# Substitutions in a minibinder against a Stenotrophomonas SMI1/KNR4 family protein

Target, an SMI1/KNR4 family protein from Stenotrophomonas: MPQCVDDLIYVIRPYWHPSHNRPSQGLGPLEEALGRALPTDLKAFLLWSGGGQGCFPEGYMQLWEPAAIVPLNQGYQVQRYLGPDVVGFGTDGGPTLLALDYRTGLSPTVAAVDLGDLDTSCMKEVAPDFSTLLRKYLSGDITNRNLFP

Starting binder: GIPNPPPVFKRKKDGSIRGVLVFQGDKEEVSEEDIKEAVEIAKEIFEYFKNGEPIPEELLEKFREHIPKASVHFDDDGLEIIFPEISIYVNLN

Predicted complex (target, then binder):
């Protein structure tokens, strides 16, 4: 069954450090700039967290603040290298991009790819959605060692 | 301002290299002289990258003094500085 974002926040709270950089106008301007809707669970999480980092027992991730998502996609040239249907939203704190992959449907999957080697052939699906990505970090199914060896 | 993300460096199995720097400063007008200085600083940064050495924070700060909002993409042959509206490619080989 799909899990409520509030339940996700509750279980990750011991490991999650919000940045609290919430946009005053909500996420509408971000979605307009991206030209697409963000997944509901990621939107709710961003509105609560405003970006942040997860310091999990075996892994680490950064979630970009809403205001940084478009500029960072532009700076890394994500759409130039990976096409218009891939949108970066975070990293593993190192060279690994975490991105929404809209190439396969209306609900994007989560992929990982090395920022030094942005190529669609190098993309690896790591979760079916954002909530599952975080639950995999919690369970240890995803670690910094296995996210992108 | 907004902190810049960490530099990204990759040495591939075939020995080729790739690097990316992203600067997230406030936009300002950038003069032709600023661009020339920033290119020379980026070449210096590239040498640290090529040698596998940590890039001095001082060099990153010097770059952003000239071009506060840009990205720099390195490979074996050179570098590309990308602005919101234009890009500059420099062949180093």
């Amino acid at each position: 069954m799909p899990q409520c974002v509030d339940d996700l926040i509750y279980v990750i709270r011991p490991y999650w450090h919000p940045s609290h950089n919430r946009p005053s106008q909500g996420l509408g301007p971000l979605e307009e700039a991206l030209g697409r809707a963000l997944p509901t669970d990621l939107k709710a999480f961003l509105l609560w967290s405003g970006g942040g980092q997860g310091c999990f027992p075996e892994g680490y991730m950064q979630l970009w603040e809403p205001a940084a998502i478009v500029p960072l996609n532009q700076g890394y040239q994500v759409q130039r290298y990976l096409g218009p249907d891939v949108v970066g939203f975070g990293t593993d704190g190192g060279p690994t991009l975490l991105a929404l992959d809209y190439r396969t449907g209306l609900s994007p999957t989560v992929a990982a790819v090395d920022l030094g080697d942005l190529d669609t052939s190098c993309m690896k699906e790591v979760a079916p959605d954002f909530s599952t990505l975080l639950r995999k970090y919690l369970s240890g199914d995803i670690t910094n060692r296995n996210l992108f060896p | 301002g907004i902190p810049n993300p960490p530099p990204v460096f990759k040495r591939k199995k075939d020995g080729s290299i790739r690097g990316v720097l992203v600067f997230q400063g406030d936009k300002e007008e950038v003069s032709e002289e600023d661009i020339k200085e920033a290119v020379e600083i980026a070449k210096e940064i590239f040498e640290y990258f090529k040698n596998g050495e940590p890039i001095p924070e001082e060099l990153l700060e010097k770059f952003r003094e000239h071009i506060p909002k840009a990205s720099v993409h390195f490979d074996d042959d050179g570098l590309e500085i990308i602005f919101p509206e234009i890009s500059i490619y420099v062949n180093l080989n």

All structures and outcomes described here were predicted by a model, and none was measured.

## Trial 1. Position 18

The first trial put lysine in place of the binder's Arg18, a strand residue that hydrogen-bonded to target Tyr81 and lay against Gly116. Computed binding went down sharply, and the starting design was kept. The model could not place the variant reliably. Lysine preserves the charge, so arginine's longer reach and broad guanidinium group probably mattered.

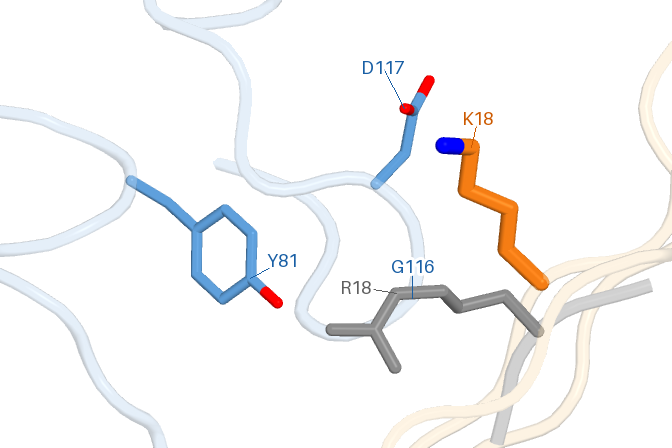
Lysine in place of Arg18 near target Tyr81, Gly116 and Asp117, with the old side chain gray, the new one orange and the target blue. Dashes in these pictures mark polar contacts in a single prediction; some don't hold up in repeat predictions, and the text doesn't count them.

## Trial 2. Positions 18 and 20

The starting binder received glycine in place of Arg18 and threonine in place of Val20, a residue on the same strand that touched target Tyr76. This variant was much less likely to bind, by the model, and was discarded. No dependable complex emerged. Glycine removes the hydrogen-bonding side chain, while threonine brings a hydroxyl to a nonpolar contact; either could have been responsible.

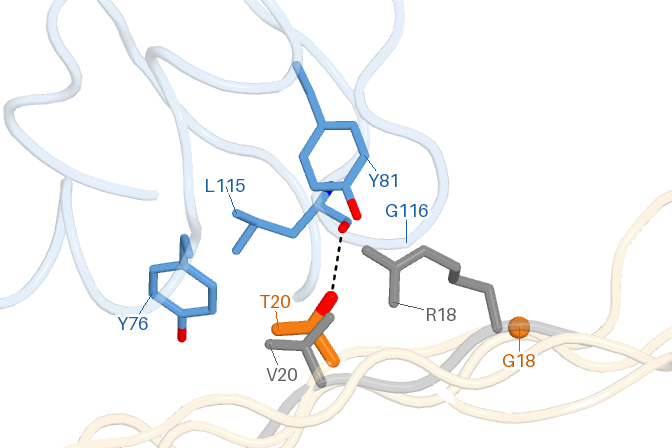
Glycine in place of Arg18 and threonine in place of Val20, with target Tyr76, Tyr81, Leu115 and Gly116.

## Trial 3. Position 86

Glutamate was tried in place of the binder's Ile86, a strand residue with no lasting target contact. Computed binding went up, making this the best design so far. Glu86 also stayed clear of the target, and binder Val8 lost its contact with target Pro95. The contacts did not explain the gain.

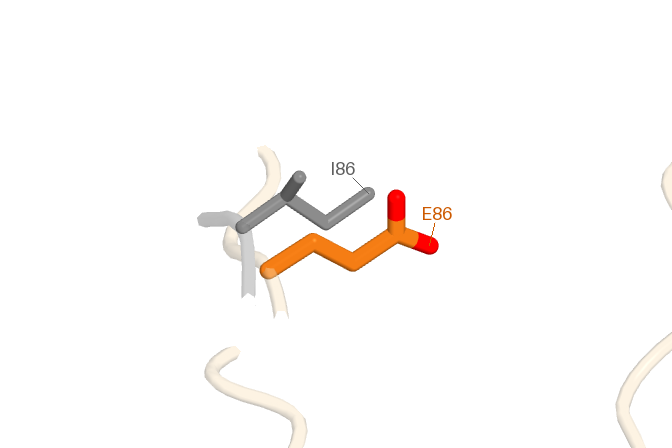
Glutamate in place of Ile86, with no target residue near enough to draw.

## Trial 4. Positions 24 and 78

The Glu86 binder received methionine in place of Gln24, a loop residue touching target Leu72, and arginine in place of Gly78, a strand residue without a persistent contact. By the model, the result was more likely to bind, and both substitutions were carried forward. Met24 touched target Pro71 as well as Leu72, while Arg78 formed no stable contact. A flexible, nonpolar side chain plausibly suited this hydrophobic helical patch, but neither substitution was tested alone.

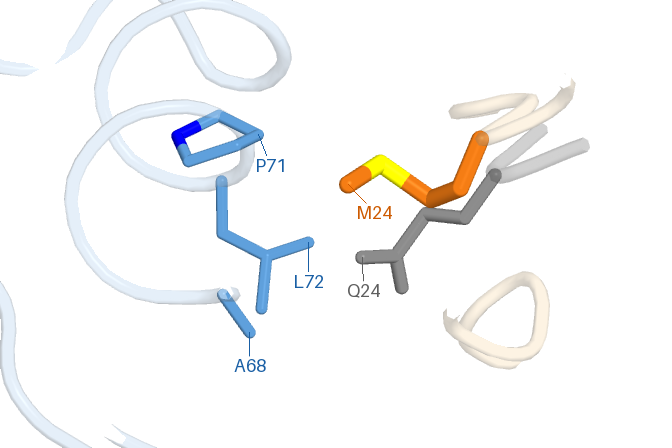
Methionine in place of Gln24, with target Ala68, Pro71 and Leu72.

## Trial 5. Position 12

On the binder's first strand, Lys12 rested against target Asp117 and formed a salt bridge with it. With glutamate in place of Lys12, computed binding went down steeply, and lysine was retained. The variant's position on the target was uncertain. Reversing the charge probably turned attraction into repulsion between carboxylates.

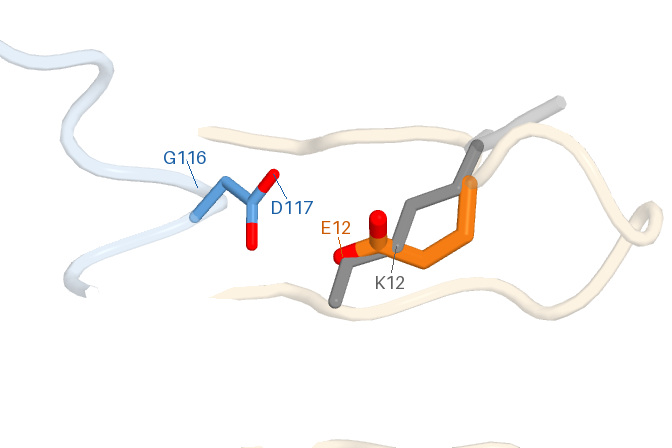
Glutamate in place of Lys12, with the variant laid onto the earlier design's pose beside target Gly116 and Asp117.

## Trial 6. Position 80

The next substitution was aspartate in place of the binder's Glu80, a strand residue salt-bridged to the target's Arg80. The model rated the variant far less likely to bind than the best design so far, so glutamate stayed. Asp80 hydrogen-bonded to target Tyr81 instead. Among other shifts, binder His73 gained contact with Tyr81 but lost its hydrogen bond to the target's Gly75 backbone. One methylene shorter than glutamate, aspartate apparently could not maintain the salt bridge.

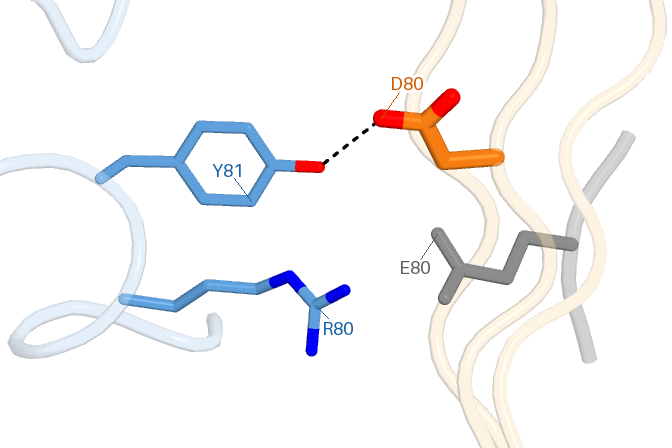
Aspartate in place of binder Glu80, with target Arg80 and Tyr81.

## Trial 7. Position 18

Lysine in place of Arg18 was tried again, now in the binder carrying Met24, Arg78 and Glu86. In this comparison, arginine's only steady contact was with target Gly116. Computed binding went down, though less severely than in trial 1, and arginine was kept. Lys18 formed a salt bridge with target Asp117 but left Gly116. Other contacts shifted too, with binder Lys10 slipping off Gly116 and Ser71 no longer lying snugly against target Gly75. The new charge pair evidently did not make up for the altered fit.

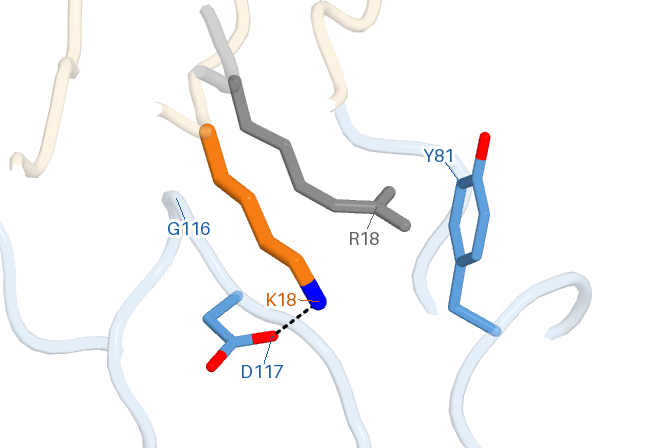
Lysine in place of Arg18, with target Tyr81, Gly116 and Asp117.

## Trial 8. Position 71

The binder's Ser71 sat on a strand against target Gly75 and hydrogen-bonded to its backbone. Methionine in place of Ser71 made the design much less likely to bind, by the model, and was rejected. No trustworthy binding arrangement was found. Because glycine has no side chain, a partner can approach its backbone closely; methionine probably crowded this spot, and it lacked serine's hydroxyl.

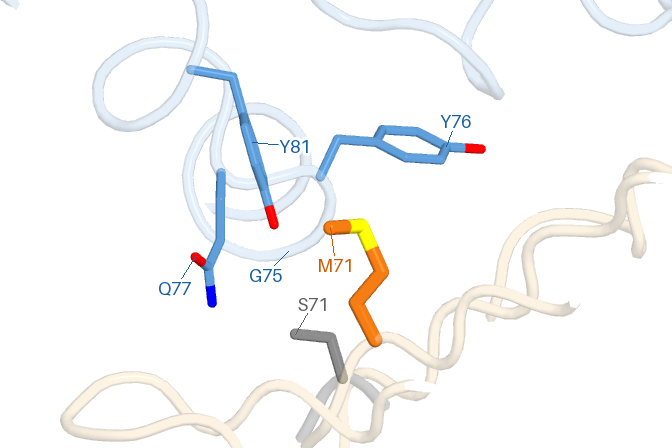
Methionine in place of Ser71, with target Gly75, Tyr76, Gln77 and Tyr81.

## Trial 9. Position 73

This trial put tryptophan in place of the binder's His73, a strand residue that hydrogen-bonded to the target's Gly75 backbone and touched Tyr76 and Gln77. There was a large drop in computed binding, and histidine remained. The model could not settle on a complex. Tryptophan can also donate a hydrogen bond, but its larger ring system probably could not fit with the same geometry.

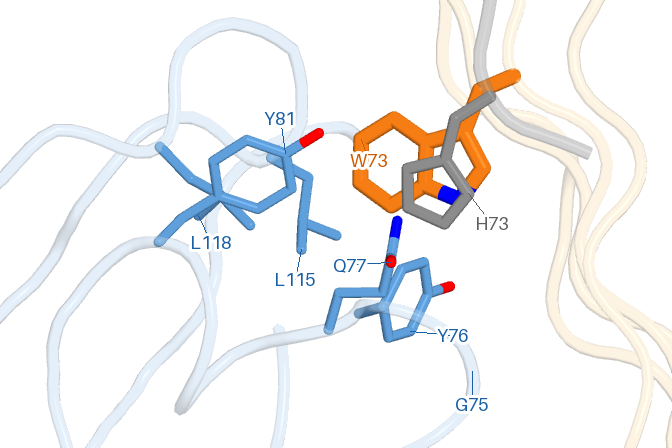
Tryptophan in place of His73, with target Gly75, Tyr76, Gln77, Tyr81, Leu115 and Leu118.

## Trial 10. Position 22

Methionine was introduced in place of the binder's Val22, a strand residue nestled against target Gly75 and Tyr76. Computed binding fell far below that of the best design so far, and valine was kept. Met22 preserved those contacts and also reached target Leu72. However, binder Ile2 lost contact with target Ala67, Pro5 with Leu72, and Lys10 its close packing with Asp114. The longer side chain may have nudged the surfaces apart.

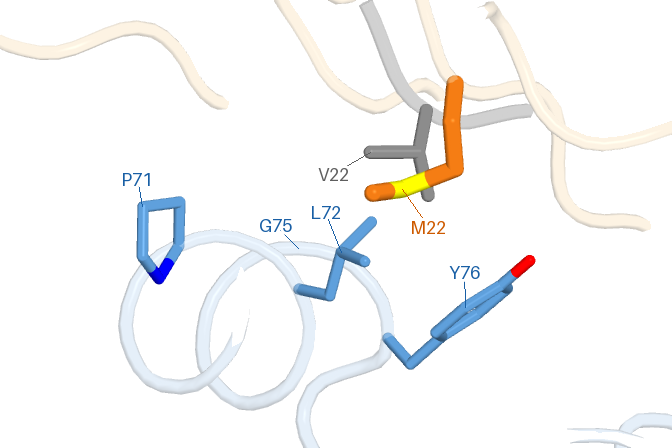
Methionine in place of Val22, with target Pro71, Leu72, Gly75 and Tyr76.

## Trial 11. Position 5

In the binder's N-terminal loop, Pro5 lay against target Leu72 and Tyr76. With aspartate in place of Pro5, the design was far less likely to bind, by the model, so proline stayed. Asp5 hydrogen-bonded to Tyr76 but gave up the nonpolar contacts, and binder Ile2 left target Ala67. Binder Val8 and Lys10 gained contacts with target Pro95 and Asp117, respectively. A charge probably suited this hydrophobic patch poorly, and losing proline may have loosened the loop.

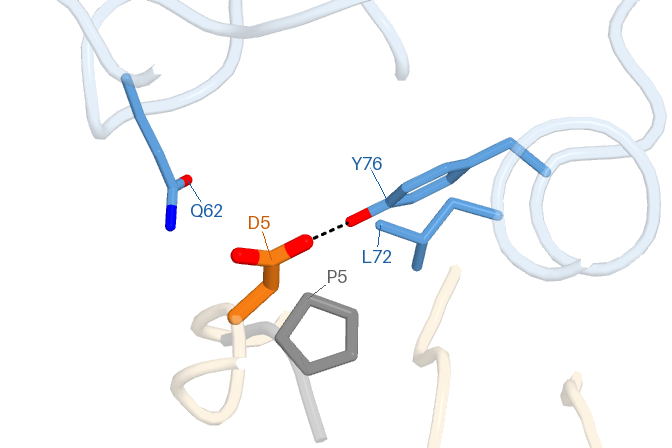
Aspartate in place of Pro5, with target Gln62, Leu72 and Tyr76.

## Trial 12. Position 61

Asparagine was tried in place of the binder's Glu61, a helix residue with no regular target contact. Computed binding went up, and Asn61 joined Met24, Arg78 and Glu86 in the best design so far. Asn61 did not engage the target either. The substitution removed a negative charge, but the contacts offered no explanation for the improvement.

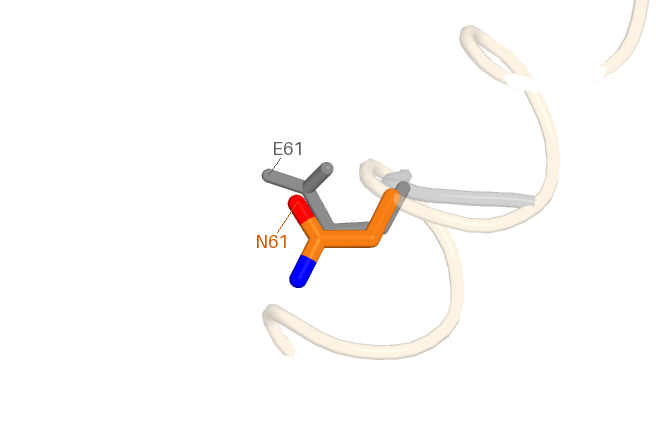
Asparagine in place of Glu61, with no target residue close enough to show.

## Trial 13. Position 71

The Asn61 binder received asparagine in place of Ser71, the residue touching target Gly75 and hydrogen-bonded to its backbone. The model judged it much less likely to bind, and serine was retained. The variant could not be positioned with confidence. Asparagine can form hydrogen bonds but, like methionine, is larger than serine, which suggested that space here was limited.

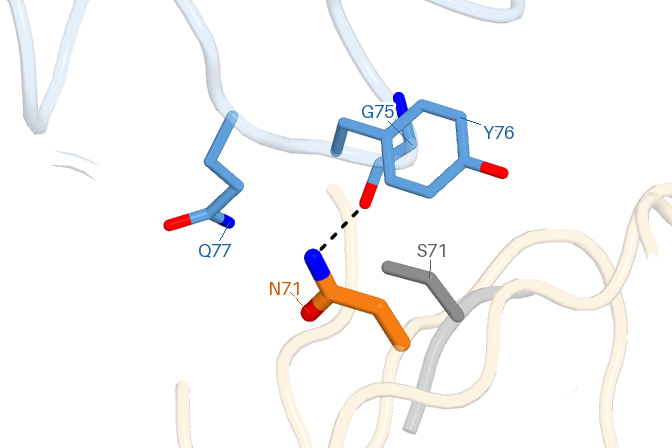
Asparagine in place of Ser71, with target Gly75, Tyr76 and Gln77.

## Trial 14. Positions 18 and 80

This trial combined isoleucine in place of binder Arg18, which met target Tyr81 and Gly116, with arginine in place of binder Glu80, the salt-bridge partner of target Arg80. Computed binding went down markedly, and neither substitution was kept. No reliable complex was predicted. Isoleucine cannot reproduce arginine's hydrogen bond to Tyr81, and the new arginine would have faced a like charge. Their separate effects could not be distinguished.

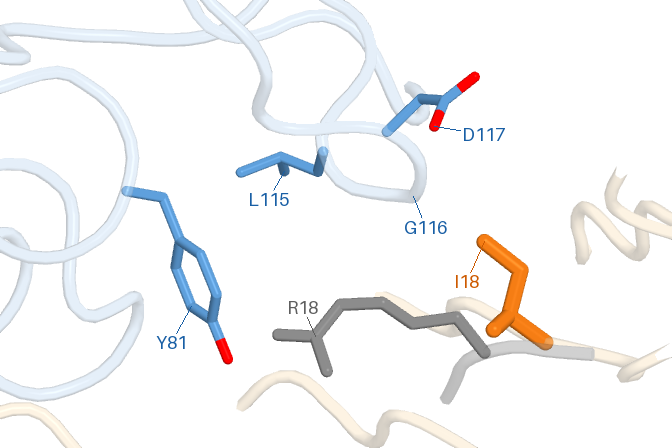
Isoleucine in place of Arg18, with target Tyr81, Leu115, Gly116 and Asp117.

## Trial 15. Position 22

Methionine in place of Val22, which touched target Gly75 and Tyr76, was retested in the Asn61 binder. By the model, the variant was again far less likely to bind, and it was dropped. This time its placement was uncertain as well. Both tests were consistent with a site that suited a compact side chain.

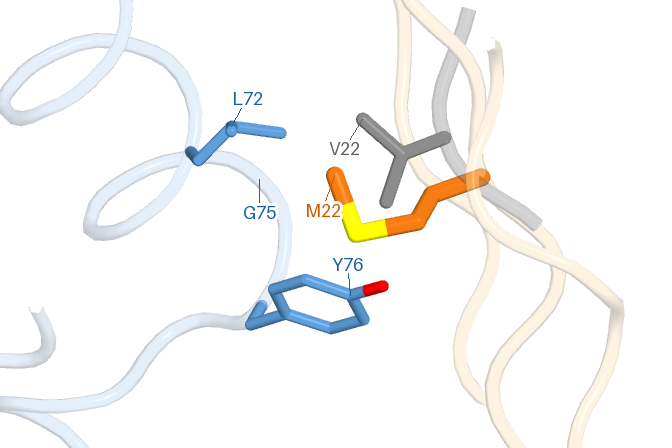
Methionine in place of Val22, with target Leu72, Gly75 and Tyr76.

## The final design

The best design overall came from trial 12 and carried Met24, Asn61, Arg78 and Glu86. Its computed binding was far above that of the starting binder, and its interface was predicted with confidence.

Final binder: GIPNPPPVFKRKKDGSIRGVLVFMGDKEEVSEEDIKEAVEIAKEIFEYFKNGEPIPEELLNKFREHIPKASVHFDDDRLEIIFPEESIYVNLN

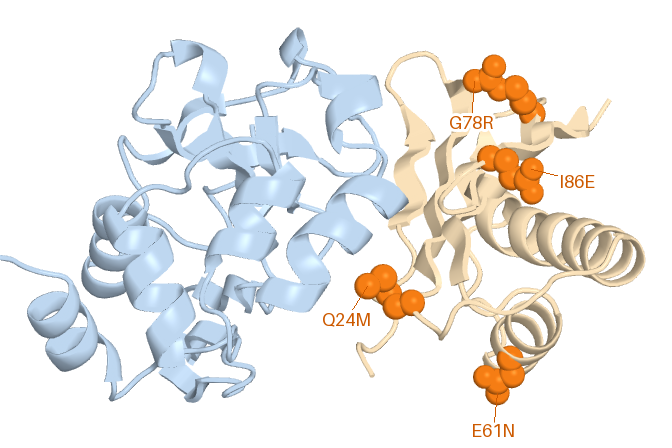
The final complex, with the target pale blue, the binder pale orange and side chains that differ from the start as orange spheres.

## What the predictions favored

Around target Gly75 and Tyr76, the predictions favored a close fit: compact Val22, with Ser71 and His73 hydrogen-bonding to the Gly75 backbone. Every larger replacement at these binder positions lowered computed binding. Nonpolar Pro5, Val20 and Met24 covered the adjoining surface of target Pro71, Leu72 and Tyr76, although only Pro5 was substituted alone.

The charged contacts appeared to need the right sign and shape. The model favored binder Lys12 opposite target Asp117, full-length Glu80 opposite target Arg80, and Arg18 beside target Gly116 and Tyr81. Binder Lys10 also paired with target Asp114 but was never varied. The gains from Asn61 and Glu86 remained unexplained, and Arg78, which ended up near the like charge of target Arg80, had no demonstrated benefit of its own.

The predictions argued against adding bulk near target Gly75, placing a charge on the Leu72 and Tyr76 patch, and shortening or reversing the binder's charged contact residues.